# Side-chain replacements in a minibinder against N-acetylmannosamine kinase

This site on N-acetylmannosamine kinase posed a problem of mixed chemistry: a helix bearing leucine, alanine and valine offered nonpolar surface, but amides and charged groups lay all around it. A binder had to cover the first while accommodating the second.

Target sequence: MNNVKAAALLAVQLRGLSVESGHFYLRISEGIGGALVQHGEVFTGHSWTAGEAGHLVVQPDGPRCSCGRRGCLEALVSQPAVKQQLAQRQPGLSWQNRDSAPRVVDEVMAQAGGYLGAALSQIMLLLNPATIIIDCPWNASEVFCKAVRTTAHGNALAFTAAHTLLHFPEQRIDPANGLALAVLEQSEQRMI

Starting binder: SLNFKSKEDMRNAIIEAREQLRASLRRIENGEDDDDSEAIRRARAREARSLIRALERRLRRVDQ

Predicted complex (target, then binder):
Amino acid sequence: MNNVKAAALLAVQLRGLSVESGHFYLRISEGIGGALVQHGEVFTGHSWTAGEAGHLVVQPDGPRCSCGRRGCLEALVSQPAVKQQLAQRQPGLSWQNRDSAPRVVDEVMAQAGGYLGAALSQIMLLLNPATIIIDCPWNASEVFCKAVRTTAHGNALAFTAAHTLLHFPEQRIDPANGLALAVLEQSEQRMI
Amino acid sequence: SLNFKSKEDMRNAIIEAREQLRASLRRIENGEDDDDSEAIRRARAREARSLIRALERRLRRVDQ
Repeated sequence: MNNVKAAALLAVQLRGLSVESGHFYLRISEGIGGALVQHGEVFTGHSWTAGEAGHLVVQPDGPRCSCGRRGCLEALVSQPAVKQQLAQRQPGLSWQNRDSAPRVVDEVMAQAGGYLGAALSQIMLLLNPATIIIDCPWNASEVFCKAVRTTAHGNALAFTAAHTLLHFPEQRIDPANGLALAVLEQSEQRMI
Repeated sequence: SLNFKSKEDMRNAIIEAREQLRASLRRIENGEDDDDSEAIRRARAREARSLIRALERRLRRVDQ
């Protein structure tokens, strides 16, 4: 089980979300991954899965992605991408020292949130999940979260947007905790 | 879901999960995920240690 899938299961479990509904977990770190969780399990089979959400194209003709395509979500809003954008605006600027230049940080956050919201609207249209859990380093930015919500709603059908809840956890989800919980549960079942 | 094909596969999965948690705990304690407040970092460390203990108990049961 890869880190995104383990984190997705933990995220759904921690929030006590209904197992009867579909929930999409999105993780921004060095790359961008996602996973659909349904019936308490990561969805498998022929559906596109977690690792591919970062390669949704949100800006045709955008920056080159490491996958060889242009304008992928990952090339725009991964941790390295945002780190570079902050440093390009002001040398030495980072998320950690964001209070030193709040207007510049807010501009980068609004732009990043817009790109993420565009990708989420596509996920909403395709998967119609009850919840999207957005595990992202910048969730403390109200500007980022507002931009995500605004763009996801603006680009999705009104019914779909009204029935998909966007959650921005304050704390990053620990994939190692998710793996441990899955192993404990499955080993207990086998030992009975 | 995980499916263990043997007792040895189950044992190895428990060991691997524990080692990943130990690595995560070291990163948390060293402040390597430096966006977290101290209170959040402490809570994350407590949870990791609790899961490590649970895995160690399970490993002992498997080895019996």

All structures and binding effects described here were computed, and none was measured experimentally. Each trial was compared with the parent sequence, the best design up to that point. Replacements were always in the 64-residue binder, and residues numbered above 64 belonged to the target.

## The N-terminal loop and neighbouring helices

Trial 1 combined Leu2Gln, Ala17Gln and Ile28Ala. Leu2 had packed against the target's Ala182, Val183 and Gln186, Ala17 had touched Leu179 and Val183, and Ile28 had grazed Asp174. The variant ranked worse. Gln2 kept only a backbone hydrogen bond to Gln186, Gln17 added Ala180, and binder Arg44 lost its salt bridge to Asp174. Placing amides against nonpolar surface may have contributed.

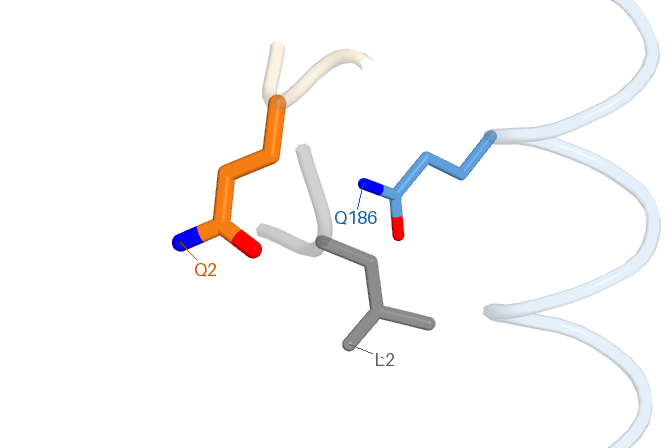
Leu2Gln beside target Gln186, with the old binder laid onto the new pose; old side chains are gray, new ones orange and target residues blue. Dashes in these pictures mark polar contacts in a single prediction; the discussion ignores those that don't recur across predictions.

Trial 2 introduced Leu2Arg, Lys5Arg and Leu55Phe. Besides the Leu2 patch, these affected Lys5, which skimmed Arg190, and Leu55, which rested on Leu184. The result was a large predicted loss. No reliable pose emerged, leaving charge at position 2 and bulk at 55 as untested explanations.

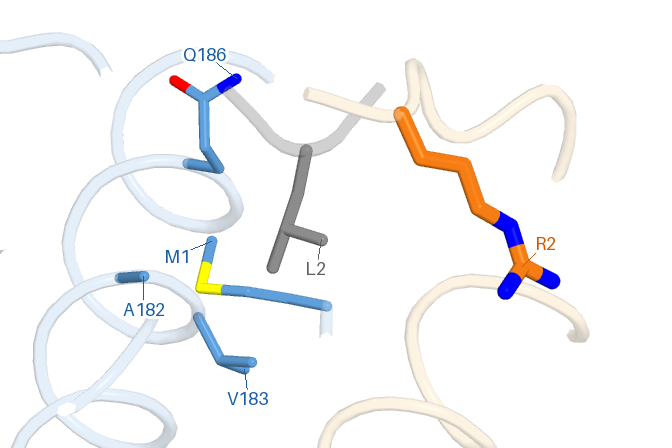
Leu2Arg overlaid on the parent pose near target Ala182, Val183 and Gln186.

Trial 3 paired Leu2Asn and Lys5His with Ala54Gly, whose alanine had met Leu184. Predicted binding was essentially unchanged. Asn2 touched only Gln186 and Gly54 scarcely reached Leu184, suggesting that some packing at both positions was dispensable.

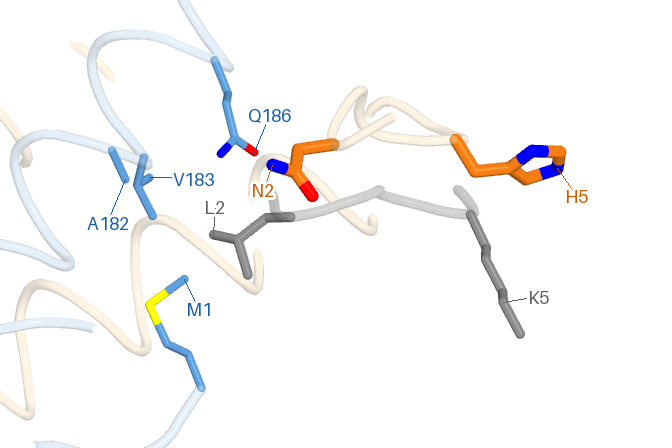
Leu2Asn and Lys5His with target Ala182, Val183 and Gln186.

Trial 4 made Ile14Leu, Arg18Ile and Glu56Tyr. Of the original residues, only Ile14 had a steady contact, with Val183. The ranking held about level. Leu14 of the binder preserved that contact, as might be expected of an isomer, and the other two positions stayed off the target.

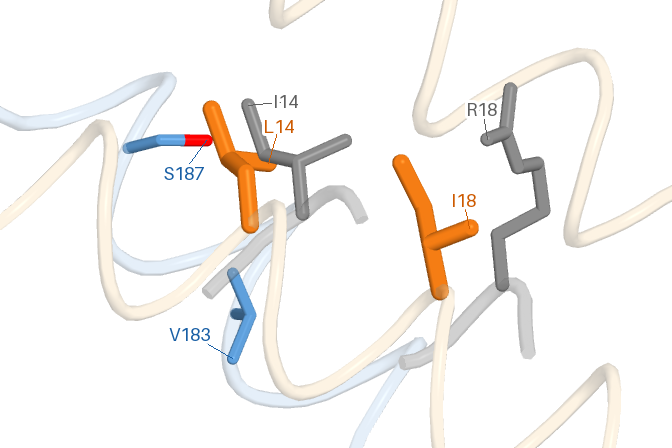
Ile14Leu and Arg18Ile with target Val183 and Ser187.

## Contacts along the target helix

Trial 5 comprised Ser1Gly, Gln20Glu and Arg58Gln. Ser1 had brushed target Glu41 and Gln186, and Gln20 had lain against Leu179. Arg58 had hydrogen-bonded to Ser187 and the Leu184 backbone and formed a salt bridge with Glu188. The variant ranked about the same. Glu20 still met Leu179, while Gln58 retained Leu184 packing and the Ser187 bond, so the salt bridge appeared inessential.

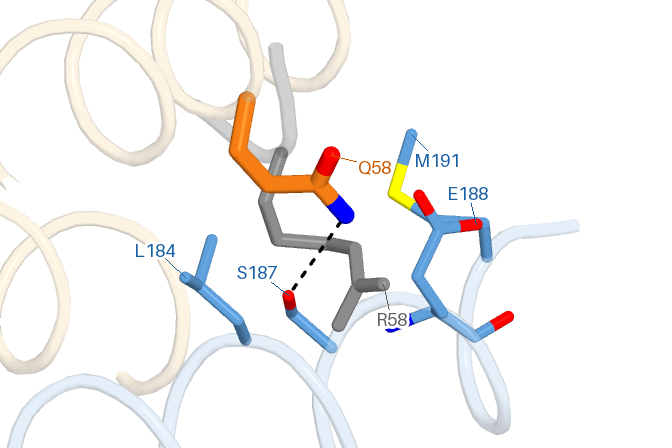
Arg58Gln with target Leu184, Ser187 and Glu188.

Trial 6 combined Leu21Phe, Glu47Leu and Arg58Pro. Leu21 had sat against Ala176, Asn177 and Ala180, Glu47 had grazed Asn177, and Arg58 had made the bonds just described. These replacements were predicted to weaken binding greatly, and the complex could not be modelled confidently. Proline, which lacks a backbone NH, may have disrupted the binder's second helix.

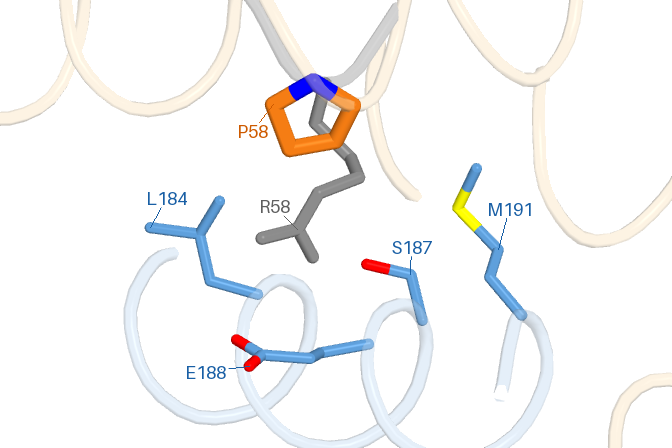
Arg58Pro overlaid on the parent pose near target Leu184, Ser187 and Glu188.

Trial 7 tested Leu2His, Met10His and Ala17Trp. Met10 had spanned Ser187, Arg190 and Met191, while Leu2 and Ala17 flanked Val183. The variant ranked far worse and had no dependable placement. Tryptophan might have overfilled the space beside Leu179 and Val183, although either histidine could also have mattered.

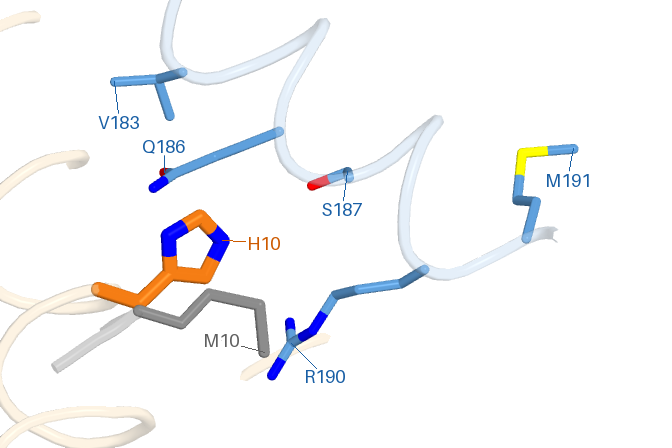
Met10His with target Ser187, Arg190 and Met191.

Trial 8 joined Ser1Ala and Asn3His, both at residues that lightly touched Gln186, with Leu21Phe over the Ala176–Ala180 stretch. A large predicted loss followed, again with an uncertain pose. Both variants containing Phe21 had now fared badly, hinting that a rigid ring fitted poorly against these short target side chains.

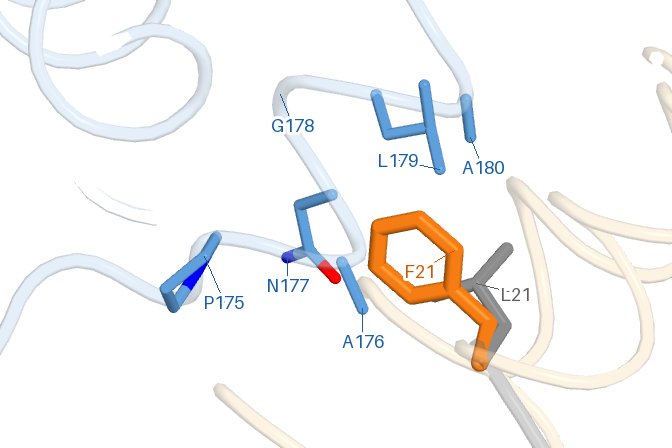
Leu21Phe overlaid on the parent pose near target Ala176, Asn177 and Ala180.

## The Asp174–Asn177 region and Val183 patch

Trial 9 made Asp36Asn and Glu47Ile. Asp36 had no stable partner, and Glu47 only skirted Asn177. The pair gave a predicted gain and entered the parent sequence. Asn36 grazed Gln96 and Ile47 remained marginal at Asn177, while binder Leu2 gained target Met1 but lost its Gln186 hydrogen bond. These contacts explained little; removing two negative charges from the interface edge may have helped.

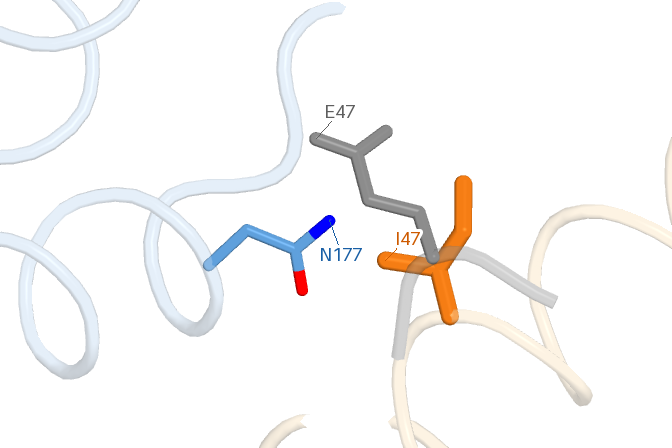
Glu47Ile beside target Asn177.

Trial 10 brought together Met10Phe, Arg44Leu and Leu55Met. The outgoing residues had respectively covered Ser187, Arg190 and Met191, paired with Asp174, and contacted Leu184. The variant ranked far worse, without a trustworthy pose. Leucine could offer Asp174 no polar partner, though the three effects were inseparable.

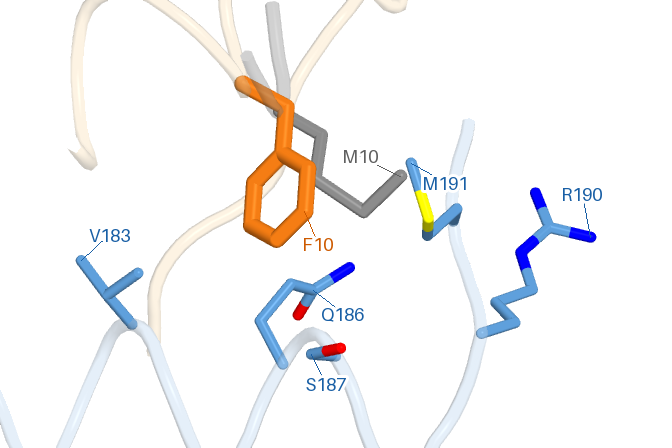
Met10Phe with target Ser187, Arg190 and Met191.

Trial 11 comprised Leu2Ile, Asp34Ala and Arg44Glu, altering the Val183 patch, a faint Gln79 contact and the Asp174 salt bridge. It was predicted to weaken binding sharply. Ile2 lost target Met1, Ala34 met Gln96, and Glu44 only grazed Arg172. Repulsion between Glu44 and Asp174 was one plausible cause.

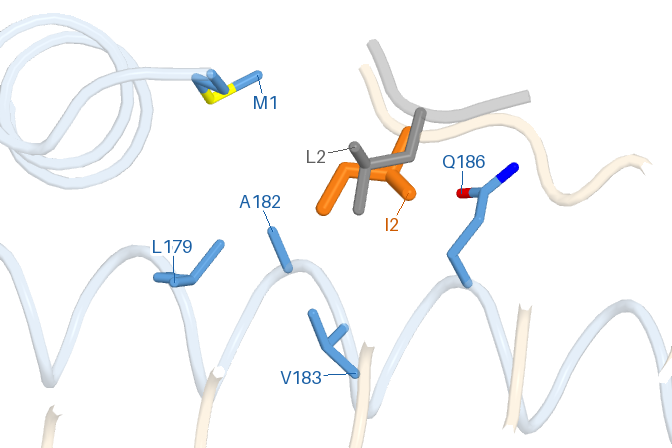
Leu2Ile with target Met1, Ala182, Val183 and Gln186.

Trial 12 combined Leu2Ile, on the same patch, with Gln20Tyr, where glutamine had touched Leu179. The predicted loss was large. Tyr20 additionally reached target Asn3, Pro175 and Ala176, but Ile2 again missed Met1 and binder Ser24 lost a hydrogen bond to Asp174. Isoleucine's branching near the backbone may have suited this loop poorly.

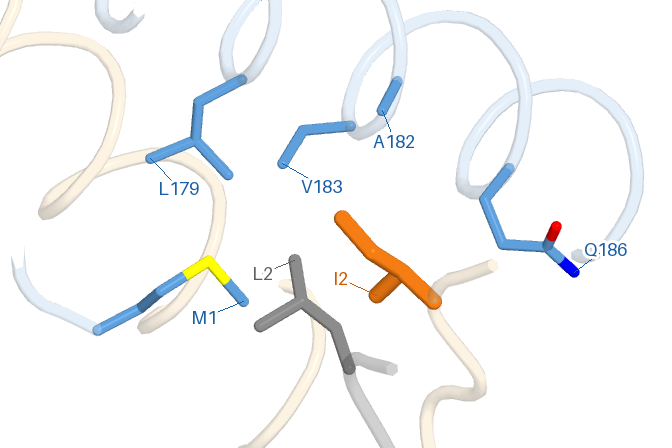
Leu2Ile with target Met1, Leu179, Val183 and Gln186.

Trial 13 introduced Phe4Tyr, Met10Gln and Ala17Gly. Phe4 had packed on Gln186, Ser187 and Arg190, next to the Met10 contacts, and Ala17 had faced Val183. The variant ranked far worse and could not be placed with confidence. Glutamine's polarity or glycine's weak helix propensity could have been responsible.

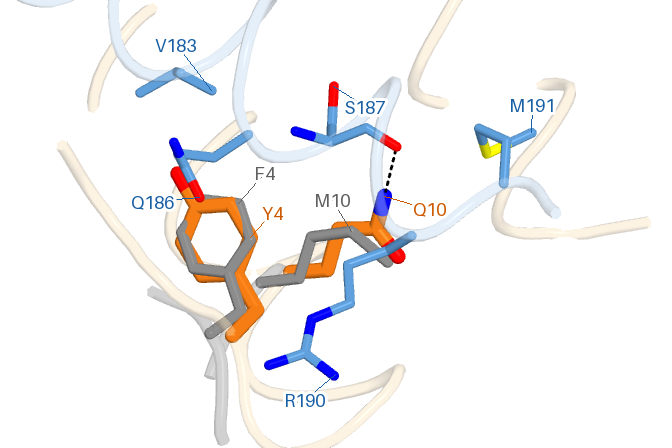
Phe4Tyr and Met10Gln with target Gln186, Ser187, Arg190 and Met191.

Trial 14 made Gln20Tyr, Ile40Ser and Arg44Asn. The old residues had touched Leu179, brushed Gln171 and paired with Asp174, respectively. The set was predicted to strengthen binding and was carried forward. Tyr20 hydrogen-bonded to target Asn3 and covered Ala176 and Leu179, and Ser40 settled against Gln171. Asn44 bonded to Gln171 and the Arg172 backbone, and through its own backbone to Asn177. This network probably outweighed the lost salt bridge, and the tolerance of Tyr20 cast further suspicion on Ile2 in trial 12.

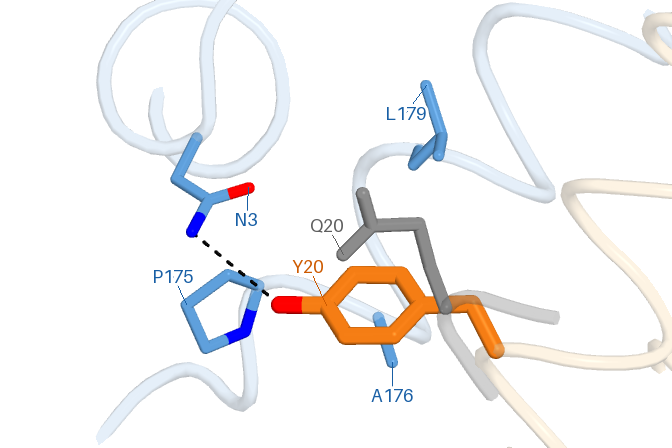
Gln20Tyr with target Asn3, Ala176 and Leu179.

## The face from Ala180 to Met191

Trial 15 paired Met10Phe, at the Ser187–Met191 contact, with Ala17Leu, where alanine had touched Val183. The variant ranked worse. Leu17 added Leu179 and Ala180, but Phe10 exchanged Arg190 and Met191 for Ile192, and binder Phe4 lost Gln186 and Ser187. The bulkier side chains may have displaced the N-terminal loop.

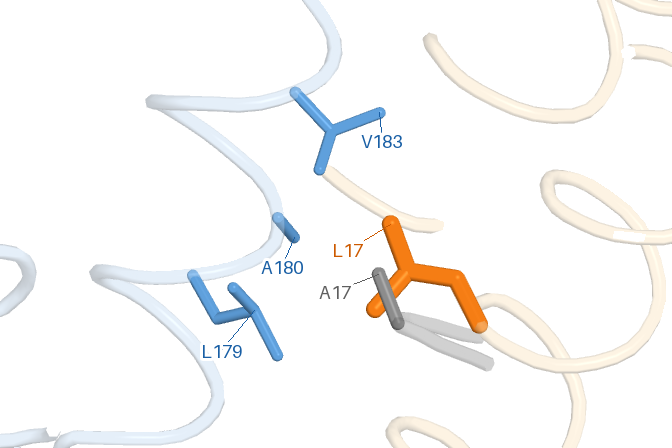
Ala17Leu with target Leu179, Ala180 and Val183.

Trial 16 tested Ser24Asn, Ala54Gly and Arg61Ala. Ser24 had bonded to Asp174, Ala54 had met Leu184, and Arg61 had engaged Glu188 and Met191. There was no appreciable predicted change. Asn24 kept the hydrogen bond and added Ala176, Gly54 barely reached Leu184, and Ala61 made no lasting contact. A salt bridge to Glu188 again seemed expendable.

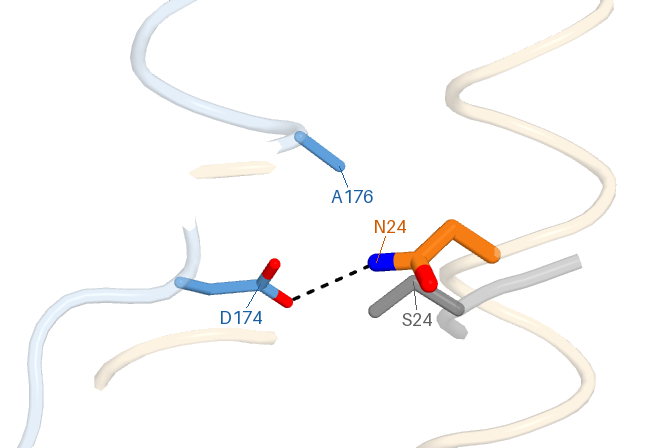
Ser24Asn with target Asp174 and Ala176.

Trial 17 combined Leu2Tyr, Leu51Tyr and Arg61Phe. Leu2 had occupied the Val183 patch, Leu51 had touched Asn177 and Ala180, and Arg61 had contacted Glu188 and Met191. The variant ranked better and became the parent sequence. Tyr2 packed on Val183 and Gln186 and restored the backbone hydrogen bond, Tyr51 extended to Leu181 and Leu184, and Phe61 lay against Met191, which binder Met10 and Val62 no longer touched. Broader aromatic coverage probably helped, although no single ring could be credited.

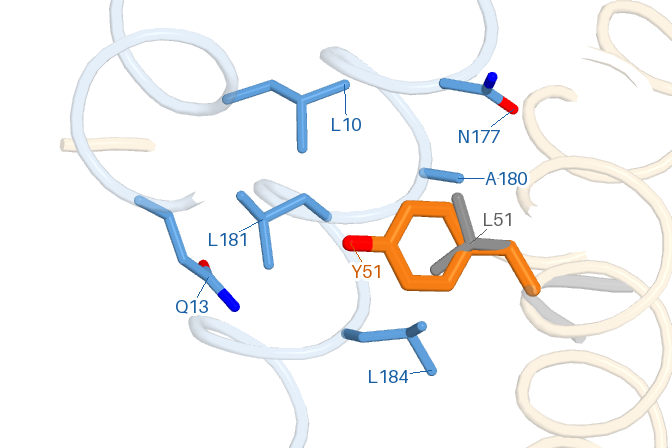
Leu51Tyr with target Asn177, Ala180, Leu181 and Leu184.

## The interface as a whole

The best design carried the replacements from trials 9, 14 and 17. It ranked far better than the starting binder, with a confidently predicted interface.

Final binder: SYNFKSKEDMRNAIIEAREYLRASLRRIENGEDDDNSEASRRANARIARSYIRALERRLRFVDQ

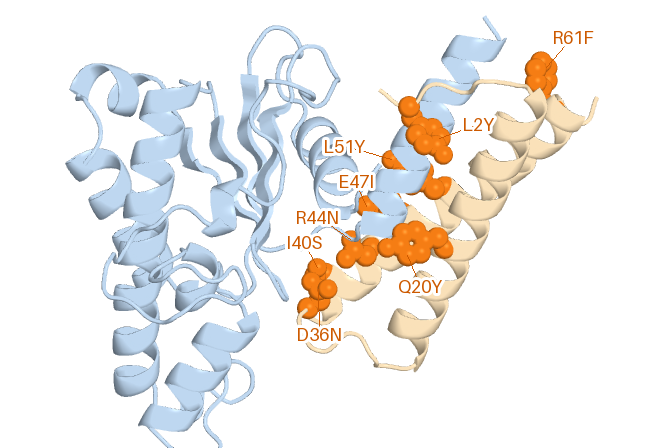
The final complex, with the target pale blue, the binder pale orange and side chains differing from the start as orange spheres.

The predictions favored nonpolar coverage of the target helix, with aromatic rings at particular binder positions: Tyr2 and Phe4 near Gln186, Tyr20 on Leu179, Tyr51 across Ala180, Leu181 and Leu184, and Phe61 on Met191. Between them, they favored retaining flexible Met10, small Ala17 and aliphatic residues at 14, 21 and 55. Around target Gln171–Asn177, they favored neutral hydrogen-bonding side chains at 24, 40 and 44, alongside uncharged residues at 36 and 47. Salt bridges appeared replaceable.

Choices to avoid, all inferred from combined replacements, were isoleucine at 2, rings at 10 or 21, either glycine or added bulk at 17, leucine or glutamate at 44, and proline at 58.